A single histidine gives this site its character: it is the only aromatic side chain among the target residues the binder touches, and it sits on a strand beside greasy neighbours, with charged residues not far off. It belongs to a pyridine nucleotide-disulphide oxidoreductase dimerisation domain-containing protein from a Chloroflexota bacterium. The binder is a 65-residue minibinder that meets the target with two helices. Every structure and every effect on binding described here is computed by a structure prediction model that scores the interface; nothing is measured.

Target sequence: MPRAIYCKPQVASFGLTEKKAIEQGISITVGRFPFTASGKAIALGETEGTVKLVVGDEIGEIIGAHMIGSEVTELLGELSMTKLLEGTSTELGWLVRPHPTISEIVKEAALDTMGEAIHI

Starting binder sequence: SPEKRRITRLLGQAHRNADAIVEREGREAVERGELTPEQAEADVAYRLGEVAPILAEMYEDLVLN

The histidine is target H66. Near it on the target's strands lie I5, V11, M67 and I68, which want greasy partners, and T50 and K52. Around them sit charges: R3, K19, K20 and K52 are positive, E18 and E48 negative. In the starting design, binder helix 1 lays I7, L10 and L11 against target I68, pairs R9 with E48, rests Q13 and A14 on P9, and lets the N17 side chain hydrogen-bond to the backbone of K8. Binder helix 2 sets I54 and L55 on I5, M58 on V11, H66 and M67, and L62 on T50, K52 and H66. Its acids E57, E60 and D61 form salt bridges with R3 and K20, with K19, and with K52. This is the first running best.

Would the L11V, I54A variant be preferred over the running best for engaging the target? No, the running best is predicted to bind far better, and it stays. L11 of helix 1 lies against target I68, and I54 of helix 2 against R3 and I5. With V11 and A54 the model settles on no arrangement it trusts, so there are no new contacts to read. Both substitutions shorten a greasy side chain, which probably weakens the grip on a greasy surface, but the pair cannot be separated here.

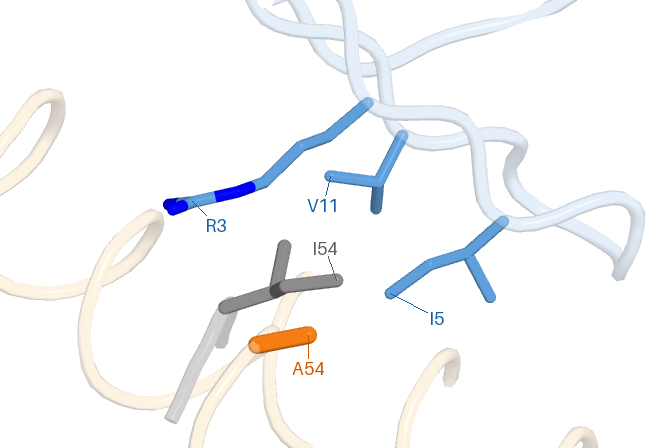
Close-up of I54A, with the old side chain in gray, the new one in orange and target residues R3, I5 and V11 in blue. These views use one predicted model apiece and draw its polar contacts as dashes; a bond that most other predictions lack is treated as absent in the text.

Is the I7L, I21E, L48K variant worse at binding the target than the running best? No, it is predicted to be better, and all three substitutions are carried forward. The contacts do not explain why. On helix 1, I7 touches target G49, T50 and I68, while L7 keeps only T50; I21 rests on C7, while E21 holds nothing steadily. On helix 2, neither L48 nor K48 has a lasting partner. Elsewhere M58 lets go of M67 and L62 lets go of H66. The gain belongs to the trio, with no way to share it out.

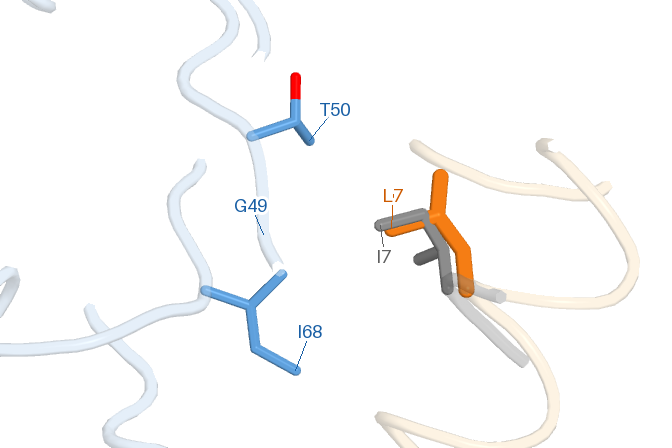
Close-up of I7L, with target residues G49, T50 and I68.

Characterise the effect of A18E, L55F and M58F on binding to the target. Unfavourable: predicted binding suffers, and the running best stays. A18, on helix 1, only grazes target I5 and C7; E18 of the binder leans fully on both. On helix 2, F55 keeps I5 but loses V11, while F58 keeps V11, gains A12 and S13, and gives up H66. L62 also trades T50 for H66 and I68. One likely factor is the charge that the new glutamate brings next to greasy I5, though the two phenylalanines arrive with it and may share the blame.

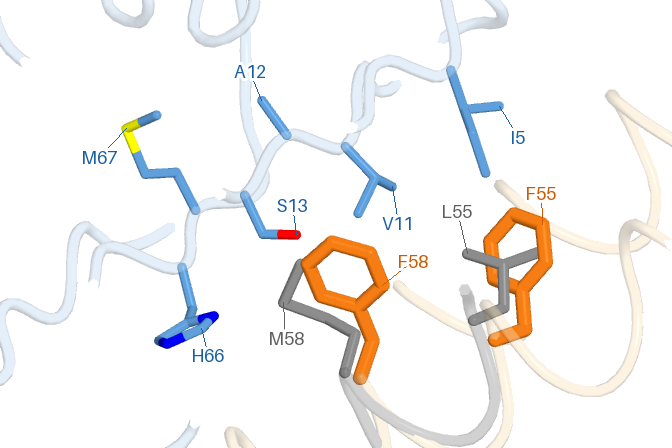
Close-up of M58F and L55F, with target residues I5, V11, A12, S13, H66 and M67.

Would the L55F, M58I, D61S variant be preferred over the running best for engaging the target? No; neither is predicted to bind better, and the running best stays. All three positions are on helix 2. F55 keeps both of L55's partners, target I5 and V11, and I58 keeps V11 and H66 while adding S13. D61 has a salt bridge with K52 but also sits close to E18, a like charge. S61 drops both, keeps its backbone hydrogen bond to K52, and forms a new one to H66. Losing an attraction and a repulsion together may roughly cancel.

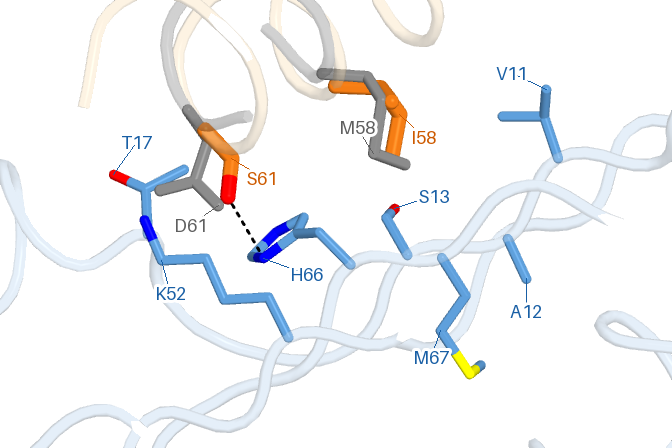
Close-up of D61S and M58I, with target residues V11, A12, S13, T17, K52, H66 and M67.

Is the L7I, E50I, D61V variant worse at binding the target than the running best? No, it is predicted to be equivalent, so nothing is carried forward. I7 on helix 1 regains target G49 and I68 alongside T50. Position 50, on helix 2, has no steady contact before or after. V61 loses the salt bridge to K52 and the hydrogen bond to the backbone of E18, yet still rests on T17, K52 and H66 and keeps its own backbone bond to K52. As with S61, an uncharged residue here escapes the nearby charge of E18, which may offset what is lost at K52.

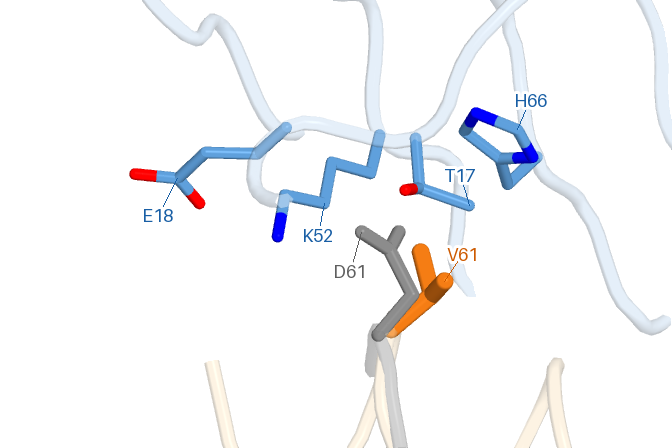
Close-up of D61V, with target residues T17, E18, K52 and H66.

Characterise the effect of L11N and E60K on binding to the target. Strongly unfavourable: predicted binding suffers badly, and the running best stays. L11 of helix 1 rests on target I68, and E60 of helix 2 forms a salt bridge with K19. After the change the model offers no arrangement to trust. The chemistry is unpromising at both ends, since N11 puts a polar group where I68 offers only grease, and K60 carries the same charge as K19. Which matters more is not resolved.

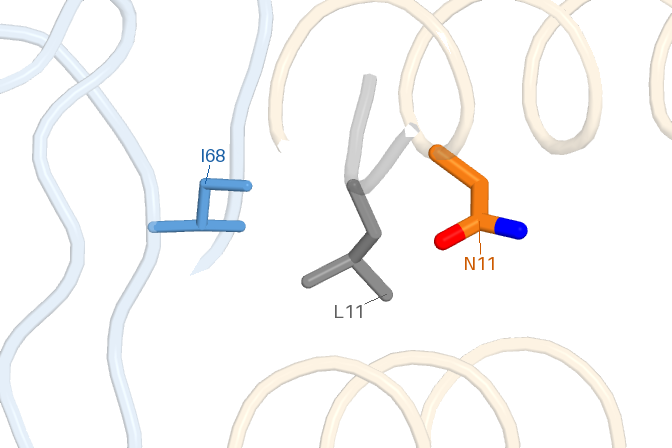
Close-up of L11N, with target residue I68.

Would the Q13V, L55W, E60Y variant be preferred over the running best for engaging the target? No, the running best is predicted to bind better, and it stays. Q13 of helix 1 rests on target P9, which V13 only grazes, along with K8. On helix 2, W55 touches the same I5 and V11 as L55, and Y60 lies against K19 but cannot form E60's salt bridge with it. M58 and L62 even pick up contacts with M67, H66 and I68. The lost charge pair is a possible cause, but three changes are mixed here, and the added contacts do not rescue the design.

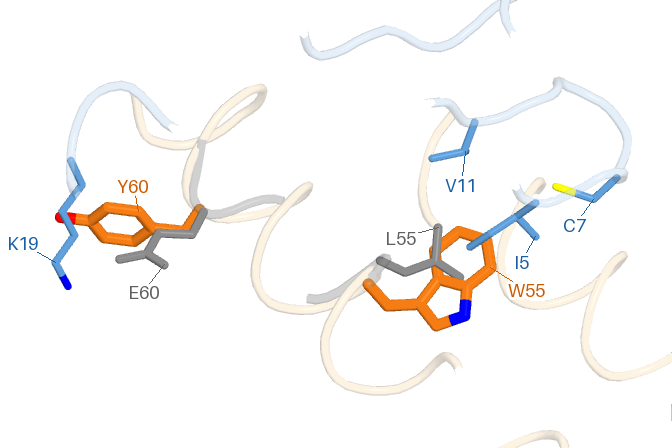
Close-up of L55W and E60Y, with target residues I5, C7, V11 and K19.

Is the I54M, D61V variant worse at binding the target than the running best? No, it is predicted to be better, and both helix 2 substitutions are carried forward. I54 touches target R3 and I5; M54 holds those and adds A4 and V11. V61 gives up D61's salt bridge with K52 but stays against T17 and H66, with its backbone bond to K52 intact. D61V has already appeared in a design predicted to be no better than the running best, so the longer, flexible methionine is the likelier source of the gain, though no design isolates it.

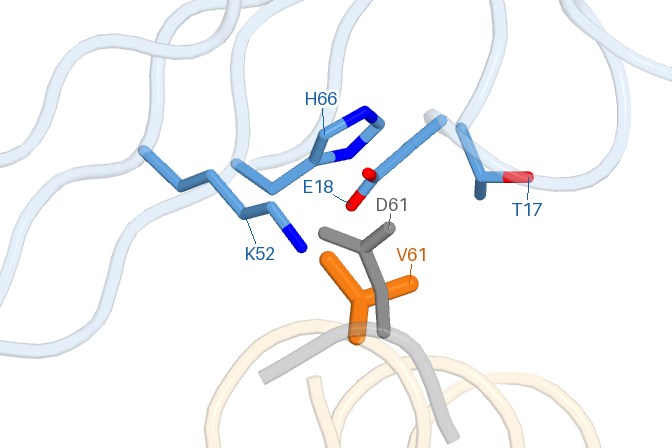
Close-up of D61V, with target residues T17, E18, K52 and H66.

Characterise the effect of A18T, E21Q and L62M on binding to the target. Unfavourable: predicted binding suffers, and the running best stays. On helix 1, T18 settles on target I5, which A18 only grazes, and Q21 settles on C7, likewise only grazed by E21. On helix 2, M62 keeps H66, M67 and I68 but loses T50. Elsewhere L7 drops G49, and the backbone of N65 drops its hydrogen bond to R32. These scattered losses may outweigh the local gains, but the contacts do not single out one substitution.

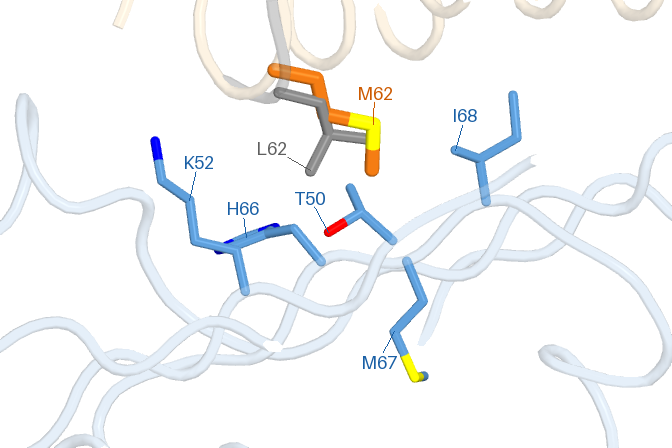
Close-up of L62M, with target residues T50, K52, H66, M67 and I68.

Would the A14V, M54I variant be preferred over the running best for engaging the target? No, the running best is predicted to bind far better, and it stays. A14 of helix 1 lies against target P9; V14 reaches P9, C7 and V11. On helix 2, I54 keeps R3 and I5 but loses the A4 and V11 that M54 holds. Meanwhile L7 loses G49, Q13 loses P9 and L55 loses V11. A bulkier residue at 14 perhaps pushes its neighbours off their partners, while the shorter side chain at 54 gives up reach.

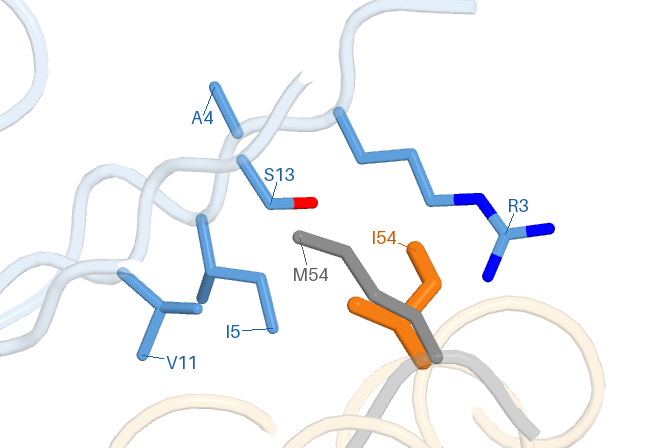
Close-up of M54I, with target residues R3, A4, I5, V11 and S13.

Is the Q13F, M54Y, V61N variant worse at binding the target than the running best? No, it is predicted to be equivalent, and the running best stays. F13 on helix 1 still rests on target P9. On helix 2, Y54 keeps R3, I5 and V11, loses A4, and gains a hydrogen bond to S13. N61 adds hydrogen bonds to K52 and to the backbone of E18, while the backbone bond to K52 persists. Against these gains, E57 loses its salt bridge with R3. Tyrosine is large enough to cover much of what methionine covers, which may be why the balance holds.

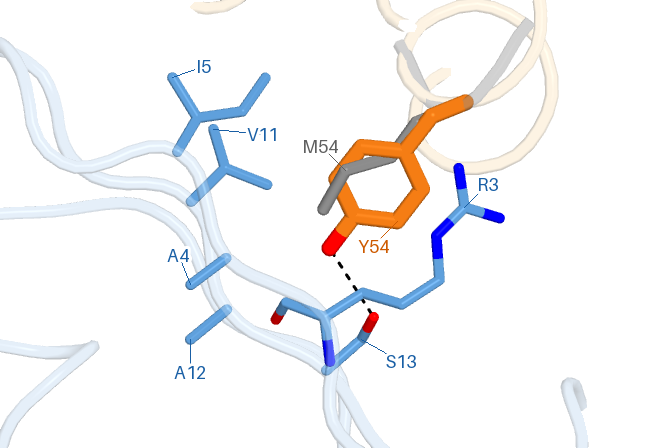
Close-up of M54Y, with target residues R3, A4, I5, V11, A12 and S13.

Characterise the effect of L10W, M54L and L62W on binding to the target. Unfavourable: predicted binding suffers, and the running best stays. On helix 1, W10 keeps target E48 and I68 and adds G49, but leaves P9. On helix 2, L54 loses V11, and W62 gains K52 while losing M67 and I68. L7 lets go of both G49 and T50, and the N65 backbone bond to R32 disappears. The two bulky tryptophans may crowd out smaller contacts around them, though M54L could contribute too.

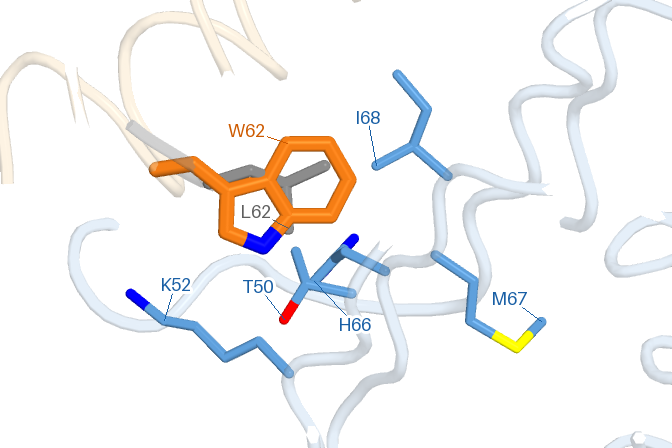
Close-up of L62W, with target residues T50, K52, H66, M67 and I68.

Would the L7I, Q13E, L35M, M54I variant be preferred over the running best for engaging the target? No, the running best is predicted to bind better, and it stays. I7 on helix 1 keeps target G49 and T50 and adds I68, and E13 stays on P9. Residue 35, in a binder loop, has no steady contact either way. On helix 2, I54 again holds only R3 and I5, without A4 and V11. That lost reach is the clearest deficit in the contacts, so it is a reasonable suspect, but four changes came together.

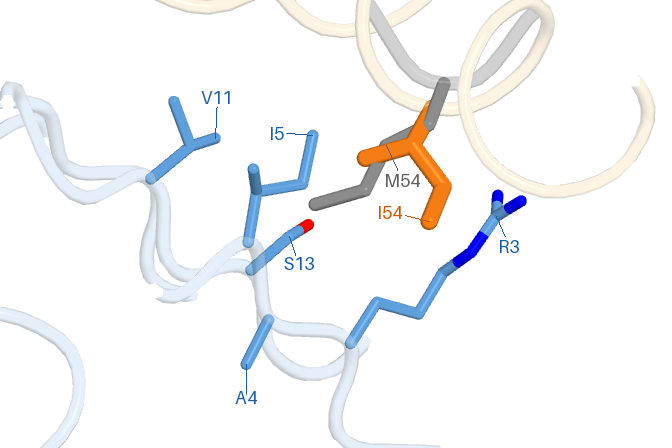
Close-up of M54I, with target residues R3, A4, I5, V11 and S13.

Is the A14I, V51I variant worse at binding the target than the running best? Yes, it is predicted to be far worse, and the running best stays. On helix 1, I14 keeps target P9 and adds V11. On helix 2, residue 51 only brushes I5, before and after. The damage shows around position 14: Q13 leaves P9, N17 loses its hydrogen bond to the backbone of K8, and L7 leaves G49. As with V14, the extra bulk may disturb the helix's fit, and here the partner substitution changes little that is visible.

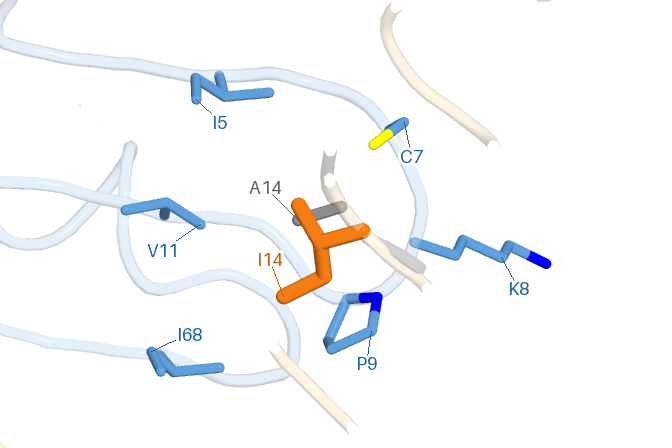
Close-up of A14I, with target residues I5, C7, K8, P9, V11 and I68.

Characterise the effect of R6M, E34T, L35M and P53S on binding to the target. Favourable: predicted binding improves, and all four substitutions are carried forward. R6 on helix 1 has no steady partner; M6 lies against target E48. Loop residues 34 and 35 stay clear of the target, and S53 on helix 2 just grazes R3. Nearby, A18 now rests properly on I5 and M54 reaches A12, while L62 loses T50. The new contact at M6 is the most direct one, but the contacts are too modest to say which change earns the gain.

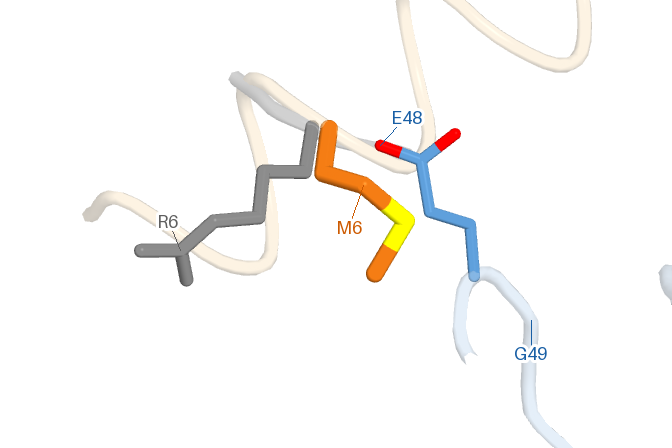
Close-up of R6M, with target residues E48 and G49.

Would the N17D, E57G variant be preferred over the running best for engaging the target? No, the running best is predicted to bind far better, and it stays. N17 on helix 1 hydrogen-bonds to the backbone of target K8; D17 loses that bond and lies against C7 instead. E57 on helix 2 has salt bridges with R3 and K20 and touches T17; G57, with no side chain, holds nothing. Losing two charge pairs at once is probably costly, although N17D may add to the harm.

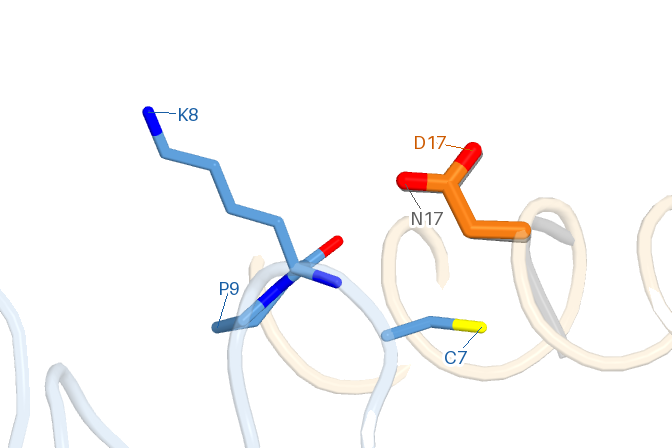
Close-up of N17D, with target residues C7, K8 and P9.

Is the R9E, E50I, M54E, E57Y variant worse at binding the target than the running best? Yes, it is predicted to be far worse, and the running best stays. On helix 1, R9 has a salt bridge with target E48; E9, now of like charge, has no steady contact. On helix 2, I50 loses the backbone hydrogen bond to R3, E54 only grazes R3 and I5 where M54 covers five residues, and Y57 touches R3 and T17 without E57's salt bridges. Lost charge pairs and a charge set among greasy residues probably add up, but their shares are unknown.

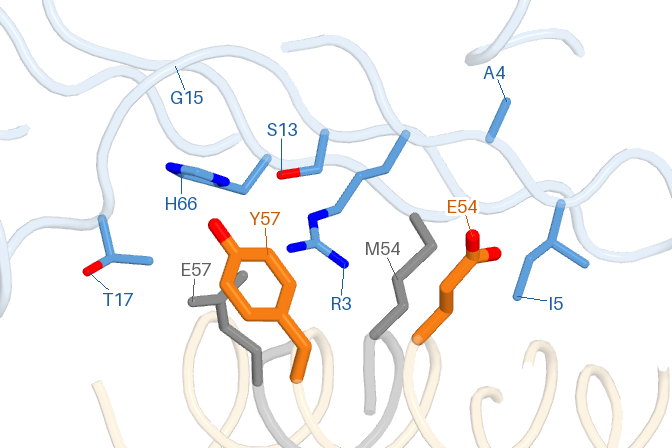
Close-up of M54E and E57Y, with target residues R3, A4, I5, S13, G15, T17 and H66.

Characterise the effect of L11V and N65E on binding to the target. Neutral: predicted binding is unaltered, and the running best stays. V11 on helix 1 only grazes target I68, where L11 rests firmly. E65, in the binder's closing loop, keeps the backbone bond to R32 and adds a salt bridge with K52 and side-chain hydrogen bonds to the backbone of E18 and K19. It also sits near the like charge of E18, which may blunt the benefit. Since L11V is tolerated in this pairing, the earlier collapse alongside I54A looks more likely to come from position 54.

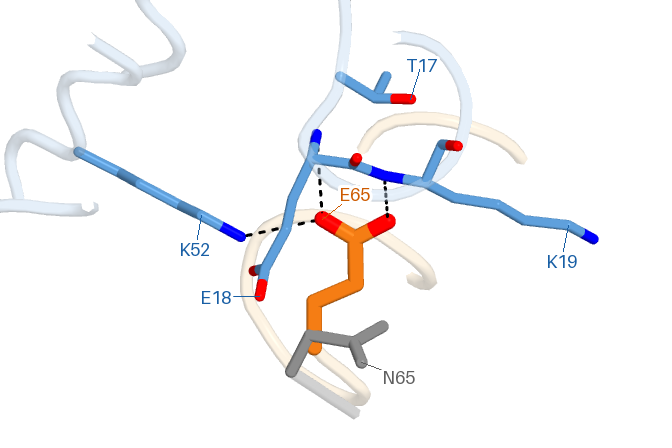
Close-up of N65E, with target residues T17, E18, K19 and K52.

The overall best is therefore the design that carries R6M, I7L, I21E, E34T, L35M, L48K, P53S, I54M and D61V. It is predicted to bind far better than the starting design, and the model is confident of its interface.

Final binder sequence: SPEKRMLTRLLGQAHRNADAEVEREGREAVERGTMTPEQAEADVAYRKGEVASMLAEMYEVLVLN

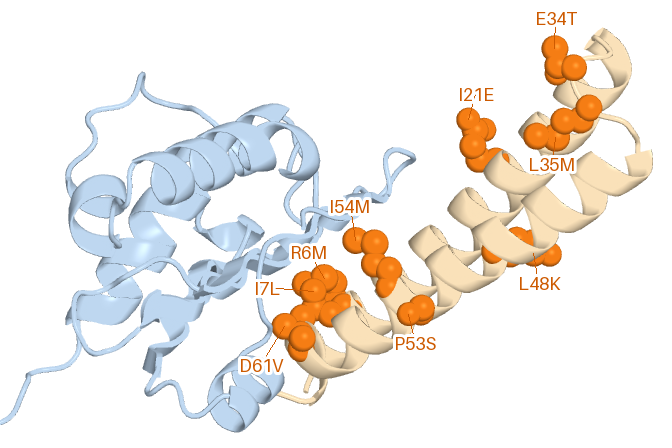
The whole final complex, with the target in pale blue, the binder in pale orange, and the side chains that differ from the start as orange spheres.

What does this target want from a binder? The predictions favor a long, greasy side chain at position 54, facing target R3, A4, I5, V11 and A12. Methionine is in the best design, tyrosine appears in an equivalent one, and every design with alanine, isoleucine, leucine or glutamate there in place of the running best's residue fares worse, always in company with other changes. They also favor keeping E57 opposite R3 and K20, since both designs that replace it fall far behind.

Position 14, against P9, seems to want something small: valine and isoleucine each coincide with a large drop. Position 11, against I68, accepts leucine or valine, while asparagine appears only in a failing pair. At 62, leucine outlasts methionine and tryptophan, though neither was tried alone. Position 58 does well with methionine and tolerates isoleucine, and 55 suits leucine, with phenylalanine giving mixed results.

Charge needs matching to place. R9 opposite E48 and E60 opposite K19 are sensible pairs to keep, though E60's salt bridge is absent from two designs that hold level, so it may not be essential. Position 61, between K52 and E18, is forgiving: aspartate, serine, asparagine and valine all appear in designs that hold level or lead. What the predictions advise against is bulk at 14, a short or charged residue at 54, and the loss of E57. Whether any of these designs binds in reality remains unknown.